Reshaping a minibinder for a nematode kinase-like domain

The target is a CHK kinase-like domain-containing protein from Strongyloidea, and this sequence may be just one domain of it: MEYKDDIKAVHVYQNVSIEAIKEVLRVKAVLEAKSLKFTEEEKKVFTEKPFSELFAHLFNKSSADGILKQFSQFADGKLMGRAEQLEKILPDLLDFVWADQLADELGMQRVLCHGDLWTTNILWKARGDDVSVVSVIDFQTAHMGCPANDLVRLFSSCLSGKDRREHWKELVEVYYGYLKEEADGMKLPYTLEQLEESYCRFMPLGAFMVVPAIGPLFQLLGKNSDDEESRKQNMEVAIEKTECLLDDMLHYHERNSKLKTEGRTV

The starting binder is a helical miniprotein of 82 residues: QSDDEFHEAFEKFVEMMQEAMEELFEKYGGSDDFEEIFDDEFKKVSEEALKDLNDDDKKRFRRYLRYFKRFFKFMFFGAALQ

The two are predicted to dock like this:
């Protein structure tokens, strides 16, 4: 079967183009729009509490301490200061009960989410110097929830820190446009403003579910490339992506914390 | 209700995997066979964790096994190769 020969892996220490990400956003929008027609019986197939039922058990204190140790060792200790800052906020950042409730808090209808939408779960194929999407796989963590979880994970894993910072808001708007098209006149489950806010609210937690894998996977797969230039490029991508994600997690966590202490006028 | 038993088994599983990964890292870190050794140990620990669960809870637990395996492999396997 020739599919195996045409499939290309893109690892978390590599980047894809903005155009390639838009293709994945269309796939996600199709699935989300289909979920708008789910019966109550179909919705019951999917948990509404993936964070407290599943992710909280994996990202417990012991695992988080191990992850922080990995950051302090990666890139010859370059990230140690960021790891120390992250350690201070980690108990507040890892609020899994809140994560399950974010859609309700923002007034968003729960929709089908992949739950693990990052570059490792996307089958790619070559398209010139770039890639195009073949399929999305591994739906075992699919759930009814806030779409921002998938968007944060997708952008954090697939884009350089620079491209993510420059384009995330535009890409969220592109996604919302795709959702409008795929919904084909159905009532939309949320506004663009709600979606953008949910992205900002999820950014620290969603990024924490991706960024710990960058260093280990580079050391396993990207460091051993026979091509010296590719190995150096993979390392530079891994460092830039990790540094930017850690900095942005700290930034958005502070942003989000101020919103909680200021409350909301009802 | 069975949710309490499922969560207890899951917590036990996580604890057992963390201990197993520390031991595998110490003994076999850097081995060419590490992925096979990890896969075998993951299988053993997961079966031990779910052995006393009813059939529905075992099915529920097994649904997530591929995600769990990737989580532990990424967190500990890469550290072993430093």

The site is a mostly helical surface. The binder's first helix lies against the target's His57, while its third helix brings Tyr64, Tyr67, Phe68, Phe71 and Phe72 to a hydrophobic patch formed by the target's Leu54, Phe55, Leu58 and Phe59. Beside that patch, the target's loops offer polar residues, including Asp116, Gln140, Thr141 and Asp138, which pairs with the binder's Arg66 and Arg70. Farther along, the third helix reaches the target's Leu217 and Leu220.

Every structure and binding outcome here is computed, and none has been measured. Each candidate is made from the best design so far, called the template, and compared with it.

The first candidate combines F10W, M75L and Q82H, and is predicted to engage the target less strongly than the template. In the starting binder, Phe10 rests against the target's Leu54, His57 and Leu58, Met75 grazes Ile67 and Gln70, and the terminal Gln82 meets Gln73 and Gln219. The candidate has no reliable pose, so its new contacts are unknown and no single replacement can be blamed.

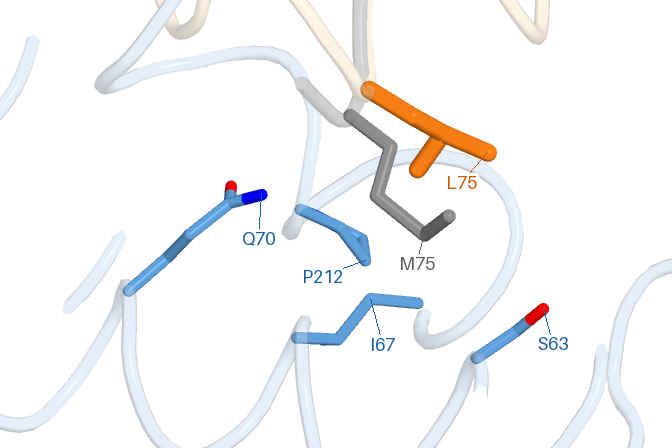
M75L, laid onto the template's pose near the target's Ser63, Ile67, Gln70 and Pro212, with the old side chain gray, the new one orange and target residues blue. Here and below, any dashes link polar atoms that lie close in one sampled model; the discussion ignores those that don't recur across predictions.

Next, F10M makes the predicted interaction stronger than the template's. The binder's Met10 keeps the contact with His57 but gives up those with Leu54 and Leu58. Elsewhere, the binder's Tyr64 gains a hydrogen bond to the target's Glu53, and its Arg66 and Tyr67 gain backbone hydrogen bonds with Gln140. A slimmer, more flexible side chain may let the third helix settle better against the target. This candidate becomes the template.

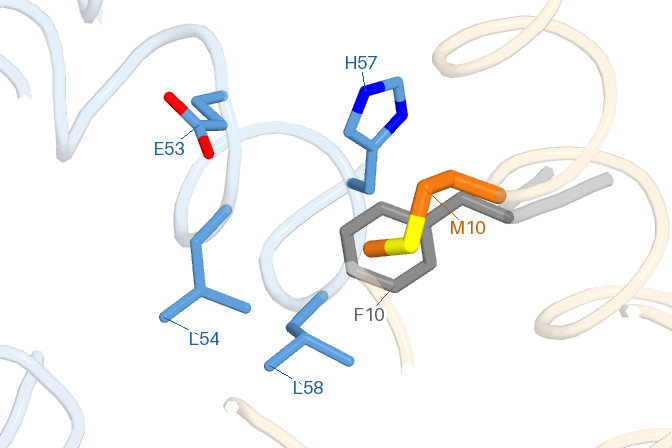
F10M beside the target's Glu53, Leu54, His57 and Leu58.

For predicted binding, Y67E is very harmful. The binder's Tyr67 spans the target's Leu54, Phe55 and Leu58 and the more polar Asp116, Gln140 and Thr141, a mixed setting that suits an aromatic ring with a polar tip. Glutamate yields no dependable pose, probably because it removes the ring and puts a negative charge near both the hydrophobic patch and Asp116. Tyr67 stays.

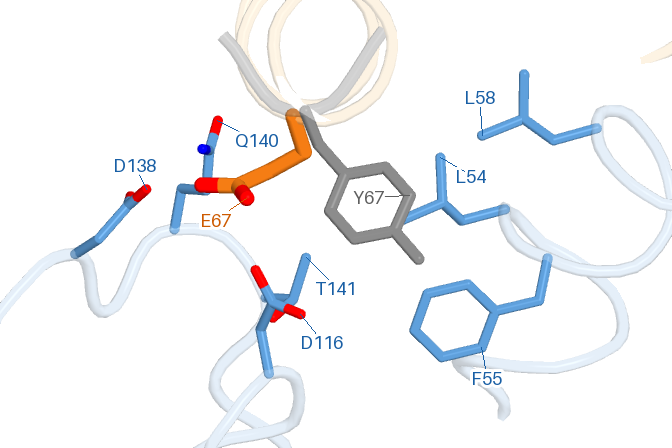
Y67E, laid onto the template's pose among the target's Leu54, Phe55, Leu58, Asp116, Asp138, Gln140 and Thr141.

The set M10S, M75Q and L81F underperforms the template in the predictions. Beforehand, the binder's Met10 touches the target's His57, Met75 lies against Ser63 and Ile67, and Leu81 meets Pro216 and Gln219. Both methionines turn polar and the leucine becomes bulkier, but with no trustworthy pose and all three changed at once, their effects cannot be separated. None is kept.

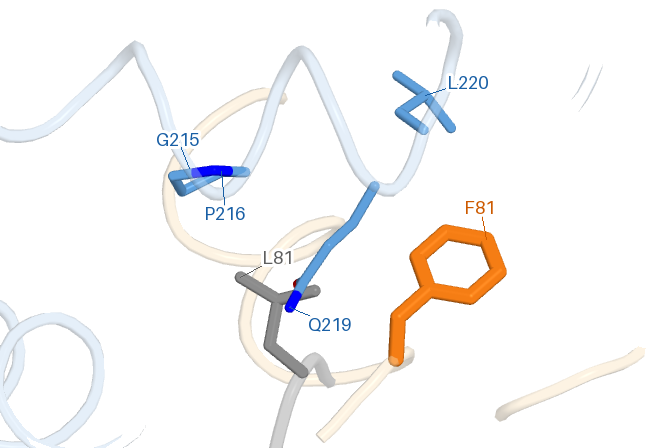
L81F near the target's Gly215, Pro216, Gln219 and Leu220.

The F6W variant is predicted to engage the target much more strongly than the template. In the first helix, Phe6 already leans on the target's Glu53. Trp6 keeps that contact and adds a hydrogen bond to the Glu53 backbone, something its indole NH can do and a phenyl ring cannot. The binder's Arg60 also comes into contact with Glu53, so the gain plausibly reflects a firmer hold around this residue. Trp6 joins Met10 in the template.

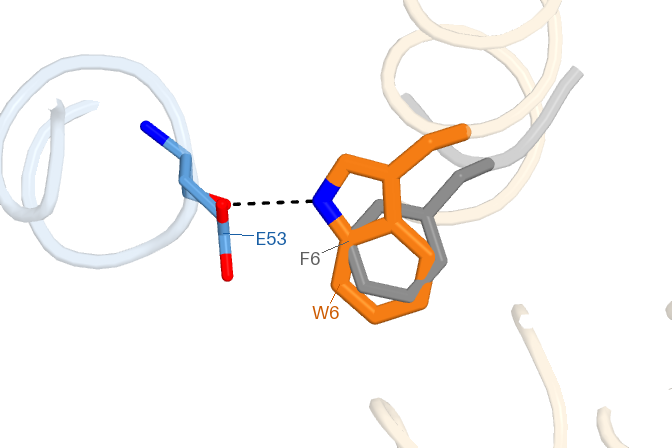
F6W next to the target's Glu53.

Relative to that template, E11D leaves the modelled interaction about as strong as before. The binder's Glu11 only brushes the target's His57, whereas the shorter Asp11 forms a hydrogen bond with it. An extra bond need not bring a gain, perhaps because water would satisfy these polar groups about as well. Glu11 is retained.

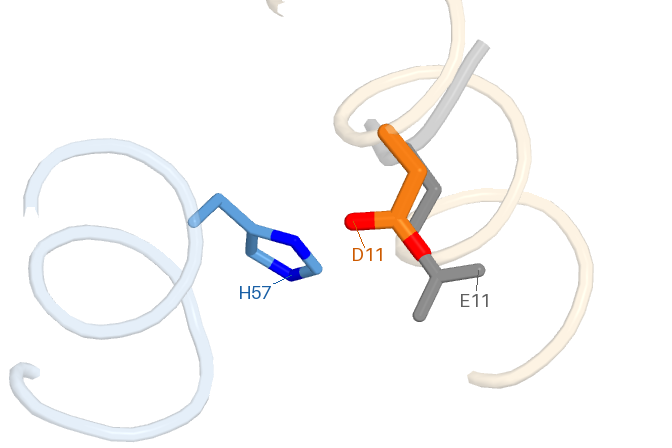
E11D beside the target's His57.

I37K is essentially inconsequential for predicted binding. Position 37 is in the binder's second helix, and neither isoleucine nor lysine makes lasting contact with the target. Elsewhere, the binder's Met75 trades the target's Ser63 for Phe59 and Pro212, and Leu81 loses Gln219, with no evident net effect. The template is unchanged.

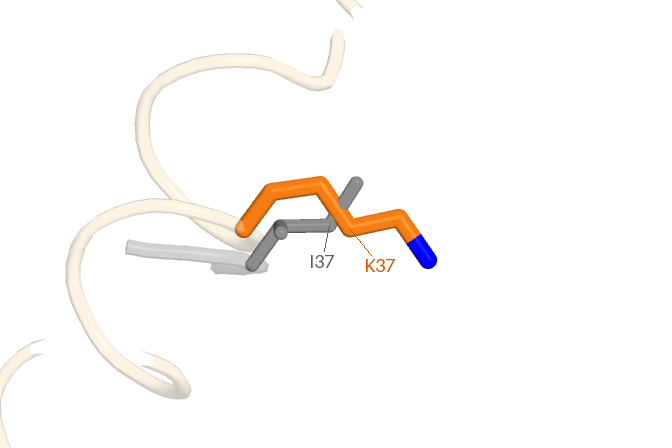
I37K, with no target residue close enough to be drawn.

The F77L candidate roughly matches the template in computed binding. Phe77, in the binder's third helix, has no consistent partner on the target, and Leu77 only just reaches Leu220. Such a glancing hydrophobic contact probably buries too little surface to matter, and the template keeps Phe77.

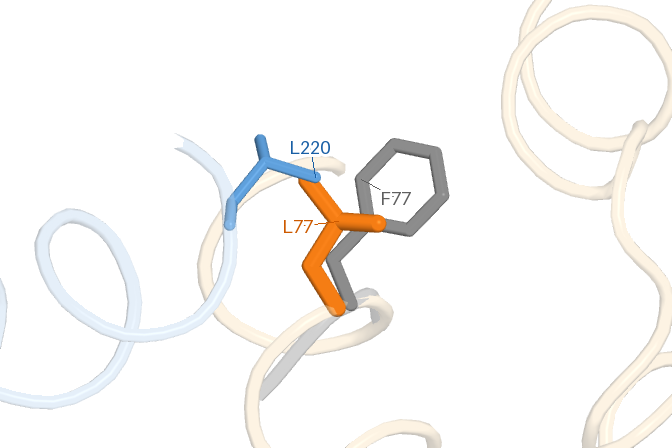
F77L near the target's Leu220.

The variant with Y64W, L81F and Q82K is expected to engage the target far less strongly than the template. The binder's Tyr64 hydrogen bonds to the target's Glu53 and nestles against Leu54, Gln140 and Thr141, while Leu81 touches Gln219 and Leu220, and Gln82 touches Gln70 and Gln73. No convincing pose emerges for the variant. Tryptophan lacks the tyrosine hydroxyl and may be too wide for this spot, but the other two replacements could also be responsible. All three are dropped.

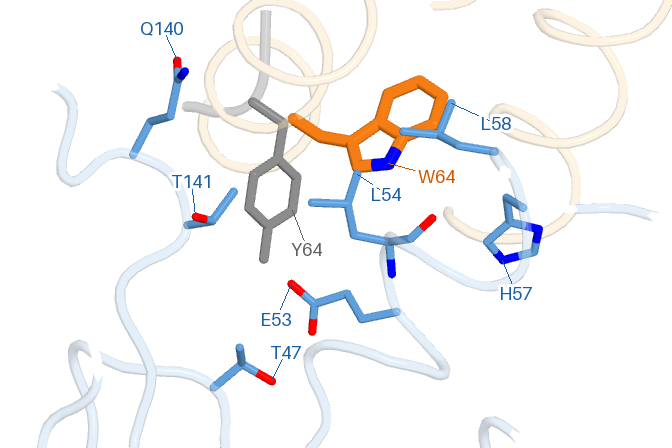
Y64W, laid onto the template's pose among the target's Thr47, Glu53, Leu54, His57, Leu58, Gln140 and Thr141.

Compared with the template, M10N makes the predicted interaction much weaker. Methionine lays a long, nonpolar chain against the target's His57, and with asparagine the binder no longer finds a well-defined pose. A short, polar side chain seems a poor substitute at a position where both phenylalanine and methionine support a modelled complex. Met10 remains.

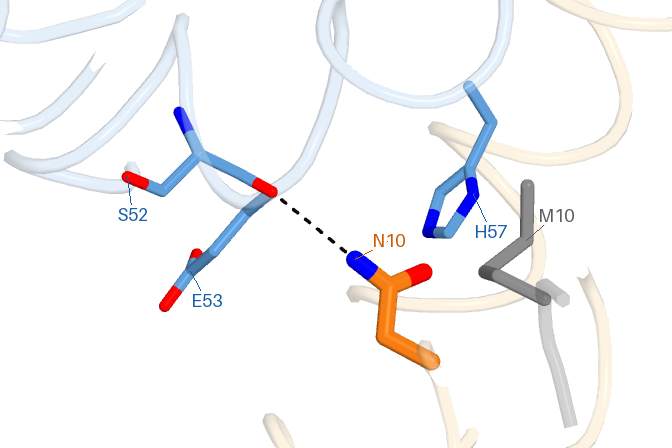
M10N near the target's Ser52, Glu53 and His57.

Y64R is harmful to predicted binding. The binder's Arg64 still touches the target's Leu54 and Gln140, and hydrogen bonds to the Gln140 backbone, but it loses the tyrosine's contacts with Glu53 and Thr141. The binder's Trp6 and Arg60 also lose their close fit against Glu53, and Phe74 parts from Trp118, although Met75 picks up Phe59 and Pro212. Arginine might look like a natural partner for Glu53, yet no salt bridge appears. Tyrosine seems to help organize this corner of the interface, and it stays.

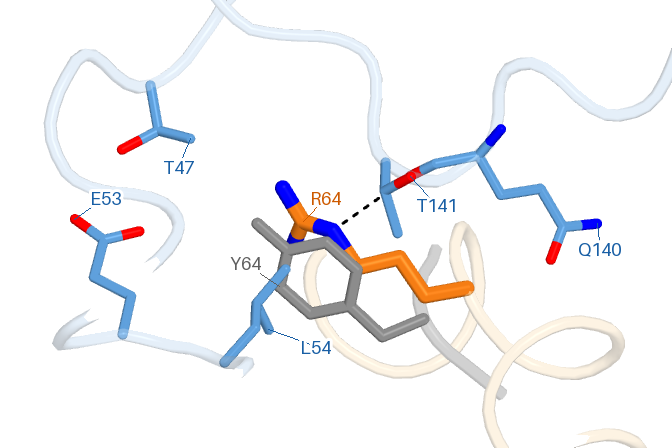
Y64R among the target's Thr47, Glu53, Leu54, Gln140 and Thr141.

In the predictions, M10A underperforms the template by a wide margin. Alanine is probably too short to reproduce methionine's contact with the target's His57, and the pose becomes uncertain. Since alanine is nonpolar and favors helices, this result and the asparagine one together suggest that the binder's position 10 needs reach as well as hydrophobic character. The template keeps Met10.

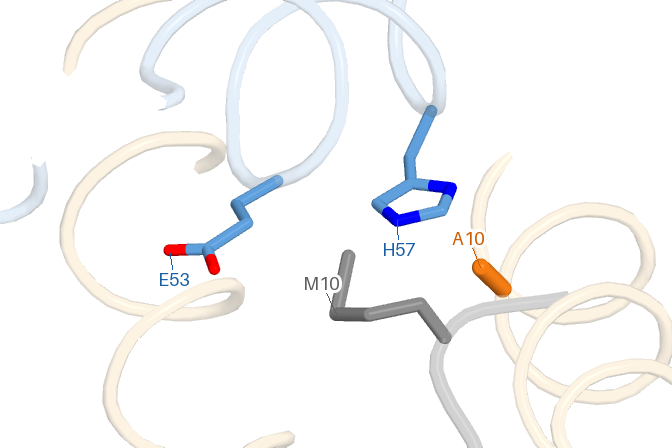
M10A near the target's Glu53 and His57.

The R66K variant is modelled to engage the target about as strongly as the template. Like arginine, the binder's Lys66 forms a salt bridge with the target's Asp138, and it also lies snugly against that residue. The backbone hydrogen bond between the binder's Tyr67 and Gln140 disappears without apparent cost. Either positive side chain seems to serve, and Arg66 is left in place.

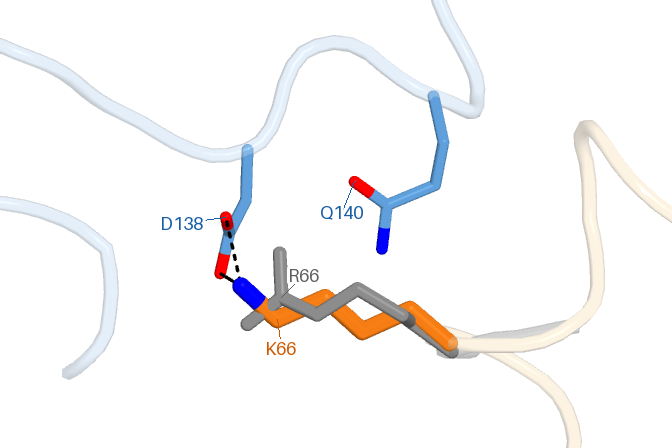
R66K beside the target's Asp138 and Gln140.

Together, D4E, F74I and F77L make the predicted interaction stronger than the template's. The binder's position 4 has no steady contact before or after. Ile74 gives up phenylalanine's contact with the target's Trp118, keeps Ala213 and Leu217, and adds Pro216. Leu77 now sits against Pro216 and Leu220, and Glu35 in the binder's second helix also reaches Leu220. F77L made little difference alone, so perhaps the smaller residue at 74 lets it approach this hydrophobic stretch, though no candidate isolates F74I or D4E. All three are carried forward.

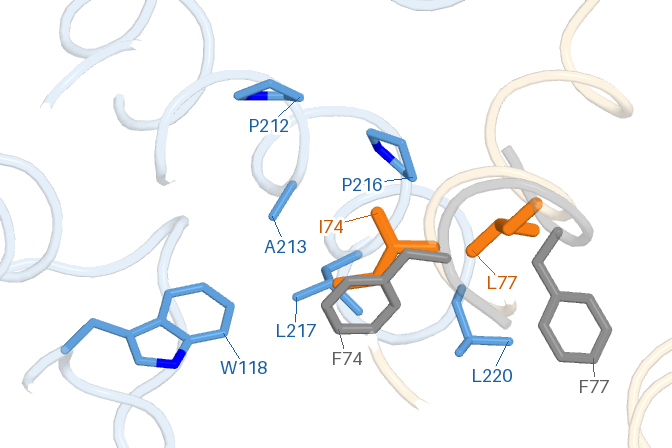
F74I and F77L among the target's Trp118, Pro212, Ala213, Pro216, Leu217 and Leu220.

That candidate is the best overall. It carries D4E, F6W, F10M, F74I and F77L, has a confidently modelled interface, and is predicted to bind far better than the starting design: QSDEEWHEAMEKFVEMMQEAMEELFEKYGGSDDFEEIFDDEFKKVSEEALKDLNDDDKKRFRRYLRYFKRFFKIMFLGAALQ

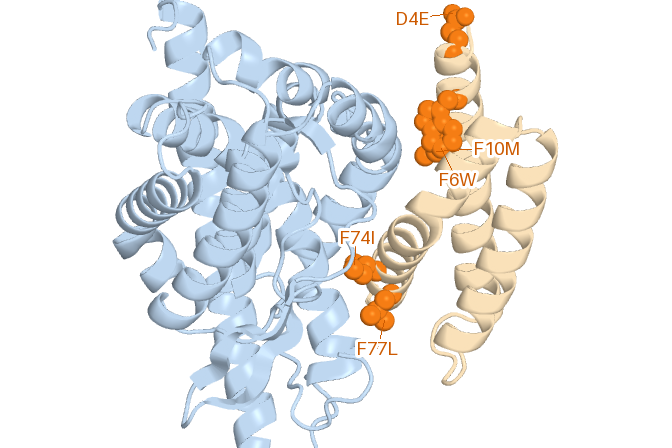
The whole final complex, with the target pale blue, the binder pale orange and the side chains that differ from the start shown as orange spheres.

For this target, the predictions favor an aromatic center on the binder's third helix. Tyr67 bridges the hydrophobic patch and the polar loops, and Tyr64 links the target's Leu54 to Glu53. The binder's Phe68, Phe71 and Phe72 cover Leu58 and its neighbors, although they were never varied. On the first helix, the predictions favor tryptophan at 6, to hydrogen bond with the Glu53 backbone, and a long, flexible, nonpolar methionine at 10, against His57.

Around that center, either arginine or lysine at binder position 66 suits the target's Asp138, and the final model pairs the binder's Arg60 with Glu53 and Arg70 with Asp116. Branched aliphatic residues at 74 and 77 fit the stretch from the target's Ala213 to Leu220, with the caveat that their predicted benefit comes as part of a set. Binder positions 11 and 37 tolerate the replacements tried. The choices to avoid are small or short polar residues at 10, glutamate at 67 and arginine at 64.